User: How can a small helical binder grip a surface where hydroxyls, amides and positive charges surround a few hydrophobic side chains? The target is a bacterial methylated-DNA--protein-cysteine methyltransferase.

Target: MRAHESGLFYMSKILTTEYLSPVGKLIIGSIDEQLCLCDWQERKARSTVDSRLAKGLSAEFVNENSDFNQQAINQLEAYFAGELTQFSISLKLVGTHFQKLVWQGLQAIGYGQTQSYGELATKLNMPSAVRAVANANGANAISIIVPCHRIIGSNGKLTGYAGGLAAKKRLLEIEGVS

Starting binder: NSKAEILARQIKILDEMSGIVIEMALKAQAKANKEGDEEAARMAKILYDLVGKLEAMIQKLEEELEEQQ

In silico complex, binder last:
């Protein structure tokens, strides 16, 4: 809050922790015991994603670990060890109505499974919205847990990924996709 | 900041409109799928195209909002 305002108004806090994963550094962020950020430190649109979160939640980022962030990190470590196939962390999706629809659709893609953007659009009952689906997939702020890495080209080739193609390849290898 | 507040409001309005259009598109698509209704299928496609345009507009405004910061 601003210094000249009374203590009656507080901005919410997104508590952040850095997590060094086997495939890149992630920023873990939560608010009100819900995960709103699990994203690559180095990616295109870093500031755009962060701005969307701060504005959408009326919140500021605070570099401070929490028991909740540690729970998310523990699950990520189990995932990278090949010991966890389904996350059970409460999520706070911040985005447009369309973005949230797409991200919820991504969550339905099972561990070790892949889809094309066209297949996802069809499953969302929006078969003509493929370009918009692809754009929403790239805007995902909760990498791995909302599994945008499970979208691949219809020819089986890897396409772009916020964390880079090497990270995407490694995530798919962990899940038994080759 | 008055400009940032205006941009944020514009984004919110466009997103609310997009939510309504999405629901209309899903209903039209469901009717097309269930009943083989060709008019409903055409309507769904038009509405999906509109959603794409609304999302593109929102993205431009979000980039502009970021420039205010």
């Amino acid at each position: 809050m601003r210094a000249h305002e009374s203590g009656l108004f507080y901005m919410s806090k997104i508590l952040t922790t850095e997590y060094l994963s086997p495939v890149g550094k992630l920023i873990i962020g939560s608010i009100d015991e819900q995960l709103c950020l699990c994203d690559w430190q180095e990616r295109k649109a870093r500031s755009t994603v962060d701005s969307r979160l701060a504005k959408g939640l009326s919140a500021e980022f605070v570099n401070e670990n929490s028991d909740f962030n540690q729970q998310a990190i523990n699950q990520l470590e189990a995932y990278f060890a090949g010991e966890l196939t389904q996350f059970s962390i409460s999520l706070k999706l911040v985005g447009t109505h369309f973005q949230k629809l797409v991200w919820q659709g991504l969550q339905a893609i099972g561990y070790g499974q892949t889809q094309s953007y066209g297949e996802l659009a069809t499953k969302l009952n929006m078969p003509s919205a493929v370009r918009a689906v692809a754009n929403a997939n790239g805007a995902n702020a909760i990498s791995i847990i909302v599994p945008c890495h499970r979208i691949i080209g219809s020819n089986g080739k890897l396409t772009g990924y916020a964390g880079g193609l090497a990270a995407k390849k490694r995530l798919l290898e962990i899940e038994g996709v080759s | 900041n008055s400009k940032a507040e205006i941009l944020a409001r514009q984004i919110k309005i466009l997103d609310e409109m997009s939510g309504i259009v999405i629901e209309m598109a899903l209903k039209a698509q469901a009717k097309a799928n269930k009943e083989g209704d060709e008019e409903a299928a055409r309507m769904a496609k038009i509405l999906y195209d509109l959603v794409g345009k609304l999302e593109a507009m929102i993205q431009k405004l979000e980039e502009e909002l970021e420039e205010q910061q």

Expert: Polar groups that give up water need new partners, while hydrophobic ones need a close fit. This 69-residue minibinder meets the site with two helices. All structures and binding changes here are computed predictions, not measurements.

User: What does E55Q do to the binder?

Expert: Glu55, on helix 2, hydrogen-bonds to target Thr96 and rests against it and Phe98. The mutation brings a large predicted loss. No reliable binding arrangement emerges, so contacts cannot explain it, though glutamine's similar shape suggests the charge matters.

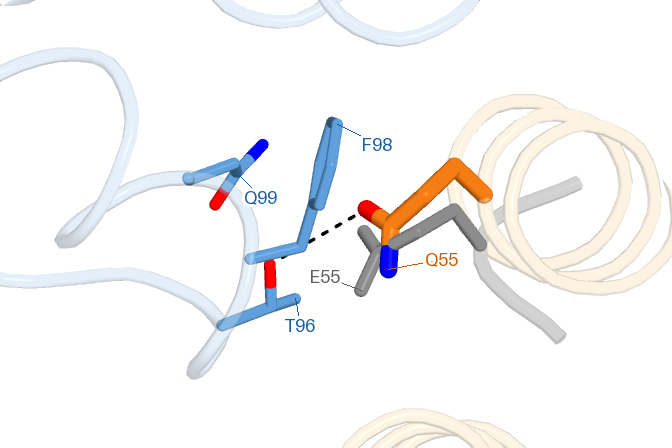
E55Q near target Thr96, Phe98 and Gln99, with the old side chain gray, the new one orange and target residues blue. These views use one predicted model apiece and draw its polar contacts as dashes; the text follows the consensus of the predictions, so the two can differ.

User: What about D15H, on helix 1?

Expert: Asp15 contacts target Thr96 and His97, hydrogen-bonding to the latter's backbone and side chain. This candidate ranks lower. The binder sits differently and His15 touches only Thr96, so the ring probably cannot reproduce aspartate's hold on His97.

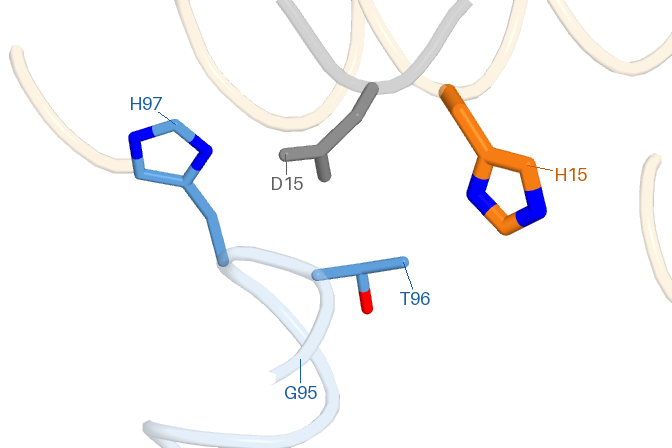
D15H beside target Gly95, Thr96 and His97.

User: Could E55S serve?

Expert: It removes the carboxylate bonded to target Thr96 and is predicted to impair binding. Ser55 keeps contact with Phe98 but seems too short for Thr96. Farther along, binder Leu26 and Gln29 lose packing in the target's Asn125–Pro127 loop.

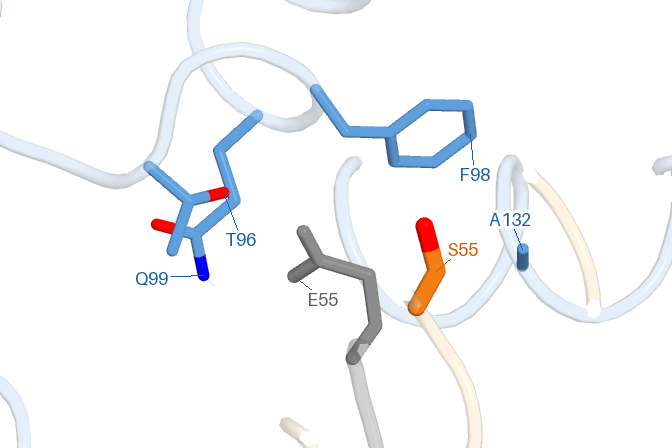
E55S with target Thr96, Phe98, Gln99 and Ala132.

User: And E55N?

Expert: A shorter amide replaces the acid lying against target Thr96 and Phe98, and the candidate ranks far lower. Asn55 only grazes Phe98 and Ala132, and binder Asn33 loses its hydrogen bond to target Asn125. Both reach and charge may be lacking.

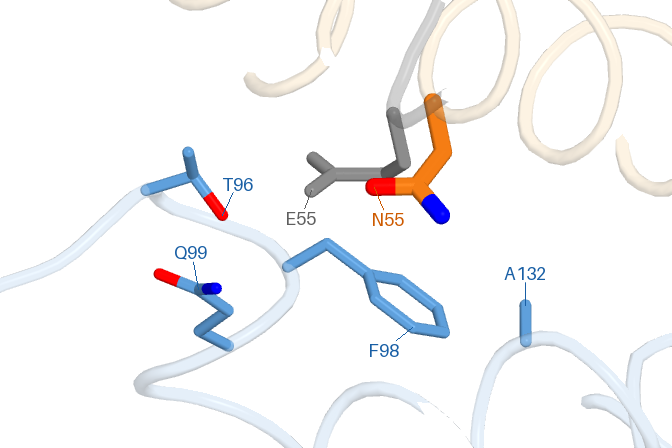
E55N with target Thr96, Phe98, Gln99 and Ala132.

User: How does A30R fare?

Expert: Ala30, on helix 1, just brushes target Asn125. Arginine is computed to be unfavorable. It also merely brushes Asn125, so the contacts leave the loss unexplained.

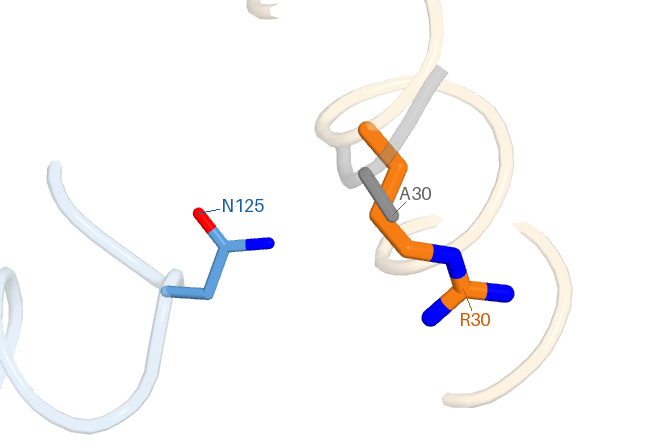
A30R next to target Asn125.

User: What happens with E55H+Q69D?

Expert: Glu55 holds target Thr96 and Phe98, while the binder's terminal Gln69 skims target Lys55. Together the mutations give a predicted loss. His55 meets Phe98 and Ala132 without bonding to Thr96, and Asp69 has no lasting contact. The missing bond fits earlier results, but either mutation could contribute.

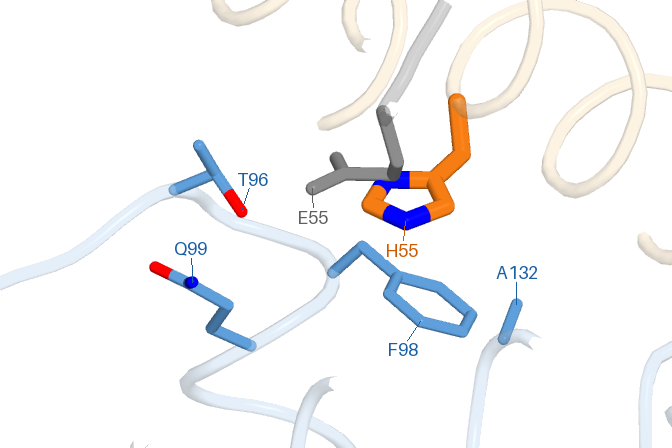
E55H among target Thr96, Phe98, Gln99 and Ala132.

User: What about A8M?

Expert: Ala8, early in helix 1, has no consistent target contact. Methionine is predicted to improve binding, making this the current lead. Met8 lightly touches target Lys55, perhaps covering part of its hydrocarbon stem, though that is thin evidence for a cause.

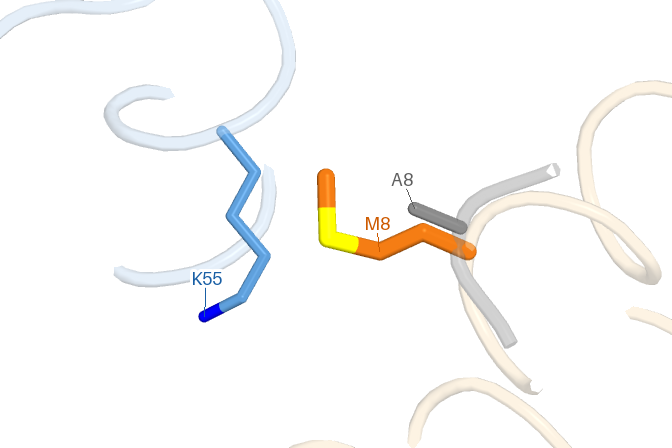
A8M near target Lys55.

User: Add Q29M+E55Q to that lead?

Expert: Gln29, on helix 1, lies against target Asn125 and Pro127, and Glu55 bonds to Thr96. The pair is computed to be strongly unfavorable. Met29 hardly reaches Asn125, Gln55 retains only Phe98, and neighboring binder residues lose contacts with the Asn125 loop. E55Q already ranks poorly alone, so the effect of Met29 is uncertain.

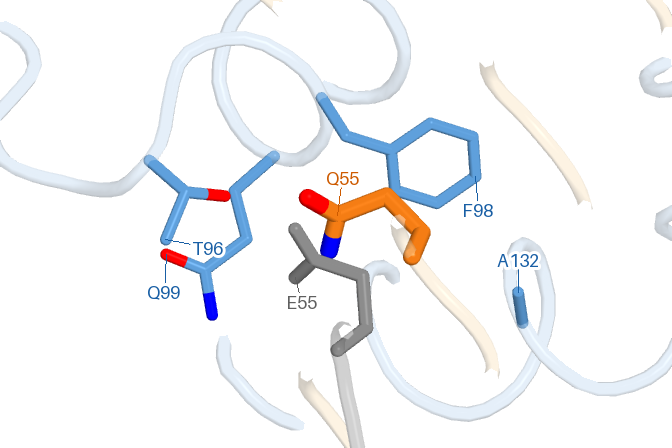
E55Q with target Thr96, Phe98, Gln99 and Ala132.

User: How about D15N+L26F?

Expert: Asp15 bonds to target His97, and Leu26, on helix 1, nestles against Asn125 and Met126. A large predicted loss follows. Asn15 keeps the bond to the His97 backbone but not its side chain, while Phe26 contacts only Met126. Either the neutral amide or the bulkier ring could be responsible.

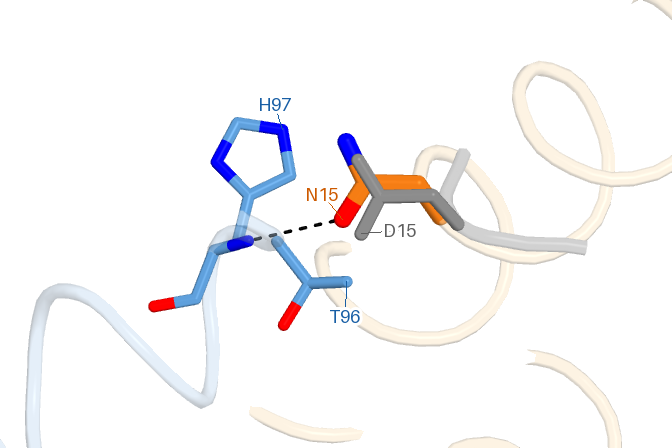
D15N beside target Thr96 and His97.

User: And D15Y alone?

Expert: This trades the small acid bonded to target His97 for a large aromatic, and ranks far below the current lead. Tyr15 lies against Gly95 and Thr96 instead, and binder Ile58 loses Thr96. As with histidine, a ring seems unable to supply the hydrogen bonds His97 needs.

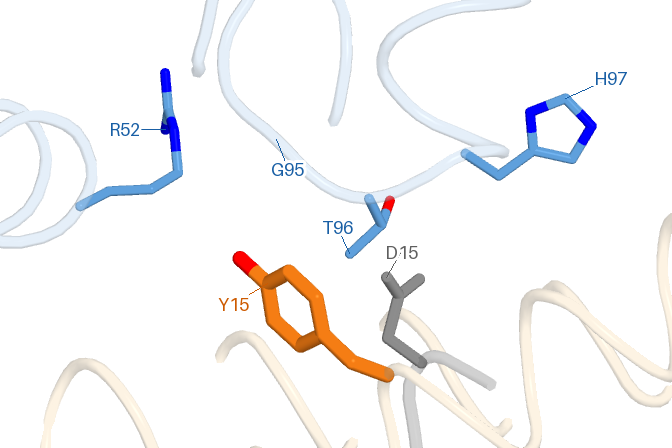
D15Y among target Arg52, Gly95, Thr96 and His97.

User: What does E62Y do?

Expert: Glu62, on helix 2, makes only glancing contact with target Arg52. Tyrosine yields a predicted gain and joins Met8 in the current lead. Tyr62 packs against Arg52, and its broad ring plausibly suits arginine's flat guanidinium group better than a loosely engaged opposite charge does.

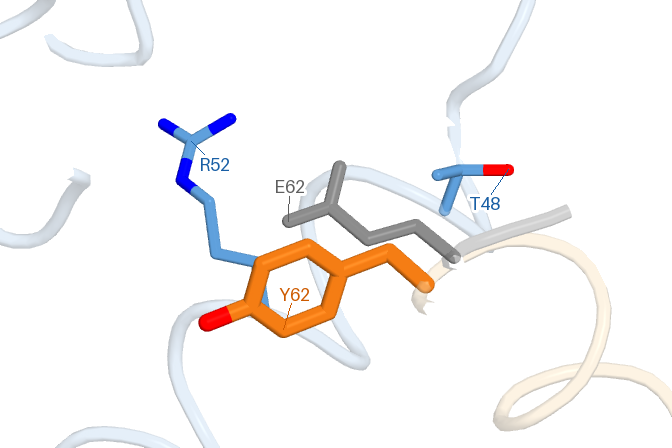
E62Y near target Thr48 and Arg52.

User: What comes of G19A+E66D?

Expert: Gly19, on helix 1, is just within reach of target His97. Glu66, late in helix 2, contacts and hydrogen-bonds to target Ser47 and Thr48. The candidate ranks higher, and both mutations enter the current lead. Ala19 rests against His97 and may also steady its own helix. Asp66 keeps glutamate's partners, adding bonds to Ser51 and the Thr48 backbone. Their separate contributions are unknown.

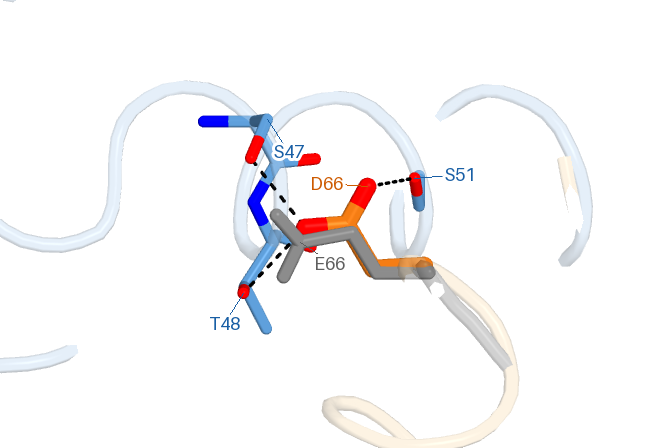
E66D with target Ser47, Thr48 and Ser51.

User: What about S18G?

Expert: Ser18, on helix 1, has no persistent target partner. Predicted binding is essentially unchanged, so the current lead keeps serine. Glycine finds no partner either, suggesting this side chain matters little to the interface.

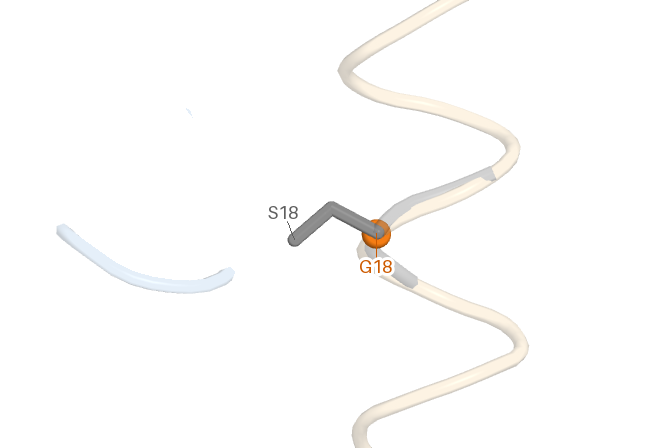
S18G, with no target residue close enough to draw.

User: And D66A?

Expert: Asp66 hydrogen-bonds to target Ser47, Thr48 and Ser51. Alanine ranks about level with it, and aspartate stays. Ala66 simply touches Ser47, so those bonds apparently add little overall, perhaps because water serves these hydroxyls equally well.

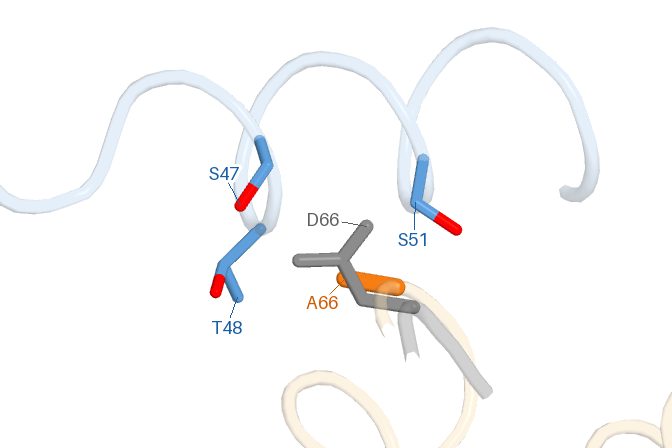
D66A with target Ser47, Thr48 and Ser51.

User: How does Q29E+D66I compare?

Expert: Gln29 contacts target Asn125 and Pro127, while Asp66 bonds to Ser47, Thr48 and Ser51. The combination is predicted to impair binding severely. Ile66 covers the same residues without hydrogen bonds. Glu29 keeps Pro127 and bonds to Ser128 but leaves Asn125, as do binder Leu26 and Asn33. Since alanine is tolerated at 66, the lost bonds there are an unlikely explanation. The disturbed loop contacts or isoleucine's bulk against polar groups could be to blame.

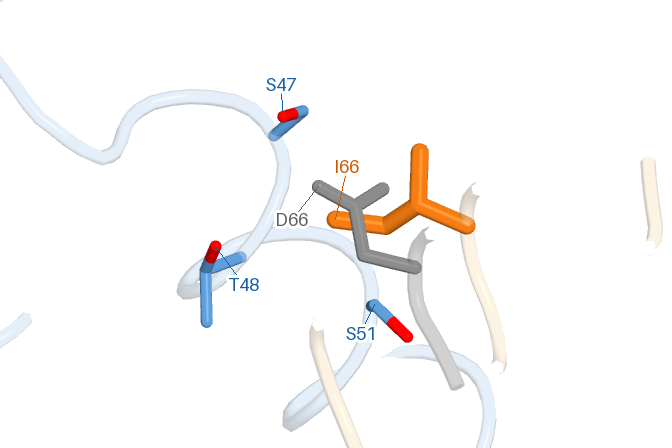
D66I with target Ser47, Thr48 and Ser51.

User: Which design is best overall?

Expert: The one carrying A8M+G19A+E62Y+E66D. It ranks far above the start, with a confidently predicted interface.

Its sequence: NSKAEILMRQIKILDEMSAIVIEMALKAQAKANKEGDEEAARMAKILYDLVGKLEAMIQKLYEELDEQQ

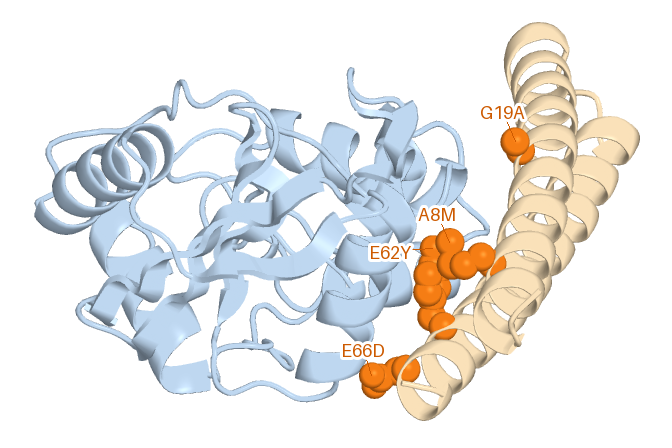
The whole final complex, with the target pale blue, the binder pale orange and side chains that differ from the start as orange spheres.

User: So what does this target want from a binder?

Expert: The predictions favor two carboxylates at the target's Thr96–Phe98 stretch: binder Asp15 for His97, and the longer Glu55 for Thr96. Every candidate replacing either ranks lower, whether with an amide, a ring or, at 55, serine.

Around them, binder Ala19, Ile22, Val51 and Ile58 provide nonpolar packing against that same stretch. Binder Leu26, Gln29, Asn33, Lys45 and Tyr48 hold the target's Asn125–Ala129 loop, with Asn33 and Tyr48 supplying hydrogen bonds. These contacts often slip in lower-ranking candidates, although none of these residues is mutated alone.

Near the target's positive side chains, the predictions favor hydrophobic or aromatic cover: Met8 by Lys55 and Tyr62 on Arg52. Binder position 66 accepts aspartate or alanine, and 18 accepts serine or glycine. The predictions argue against arginine at 30, the Glu29 and Ile66 pairing and, above all, giving up the acids at 15 and 55.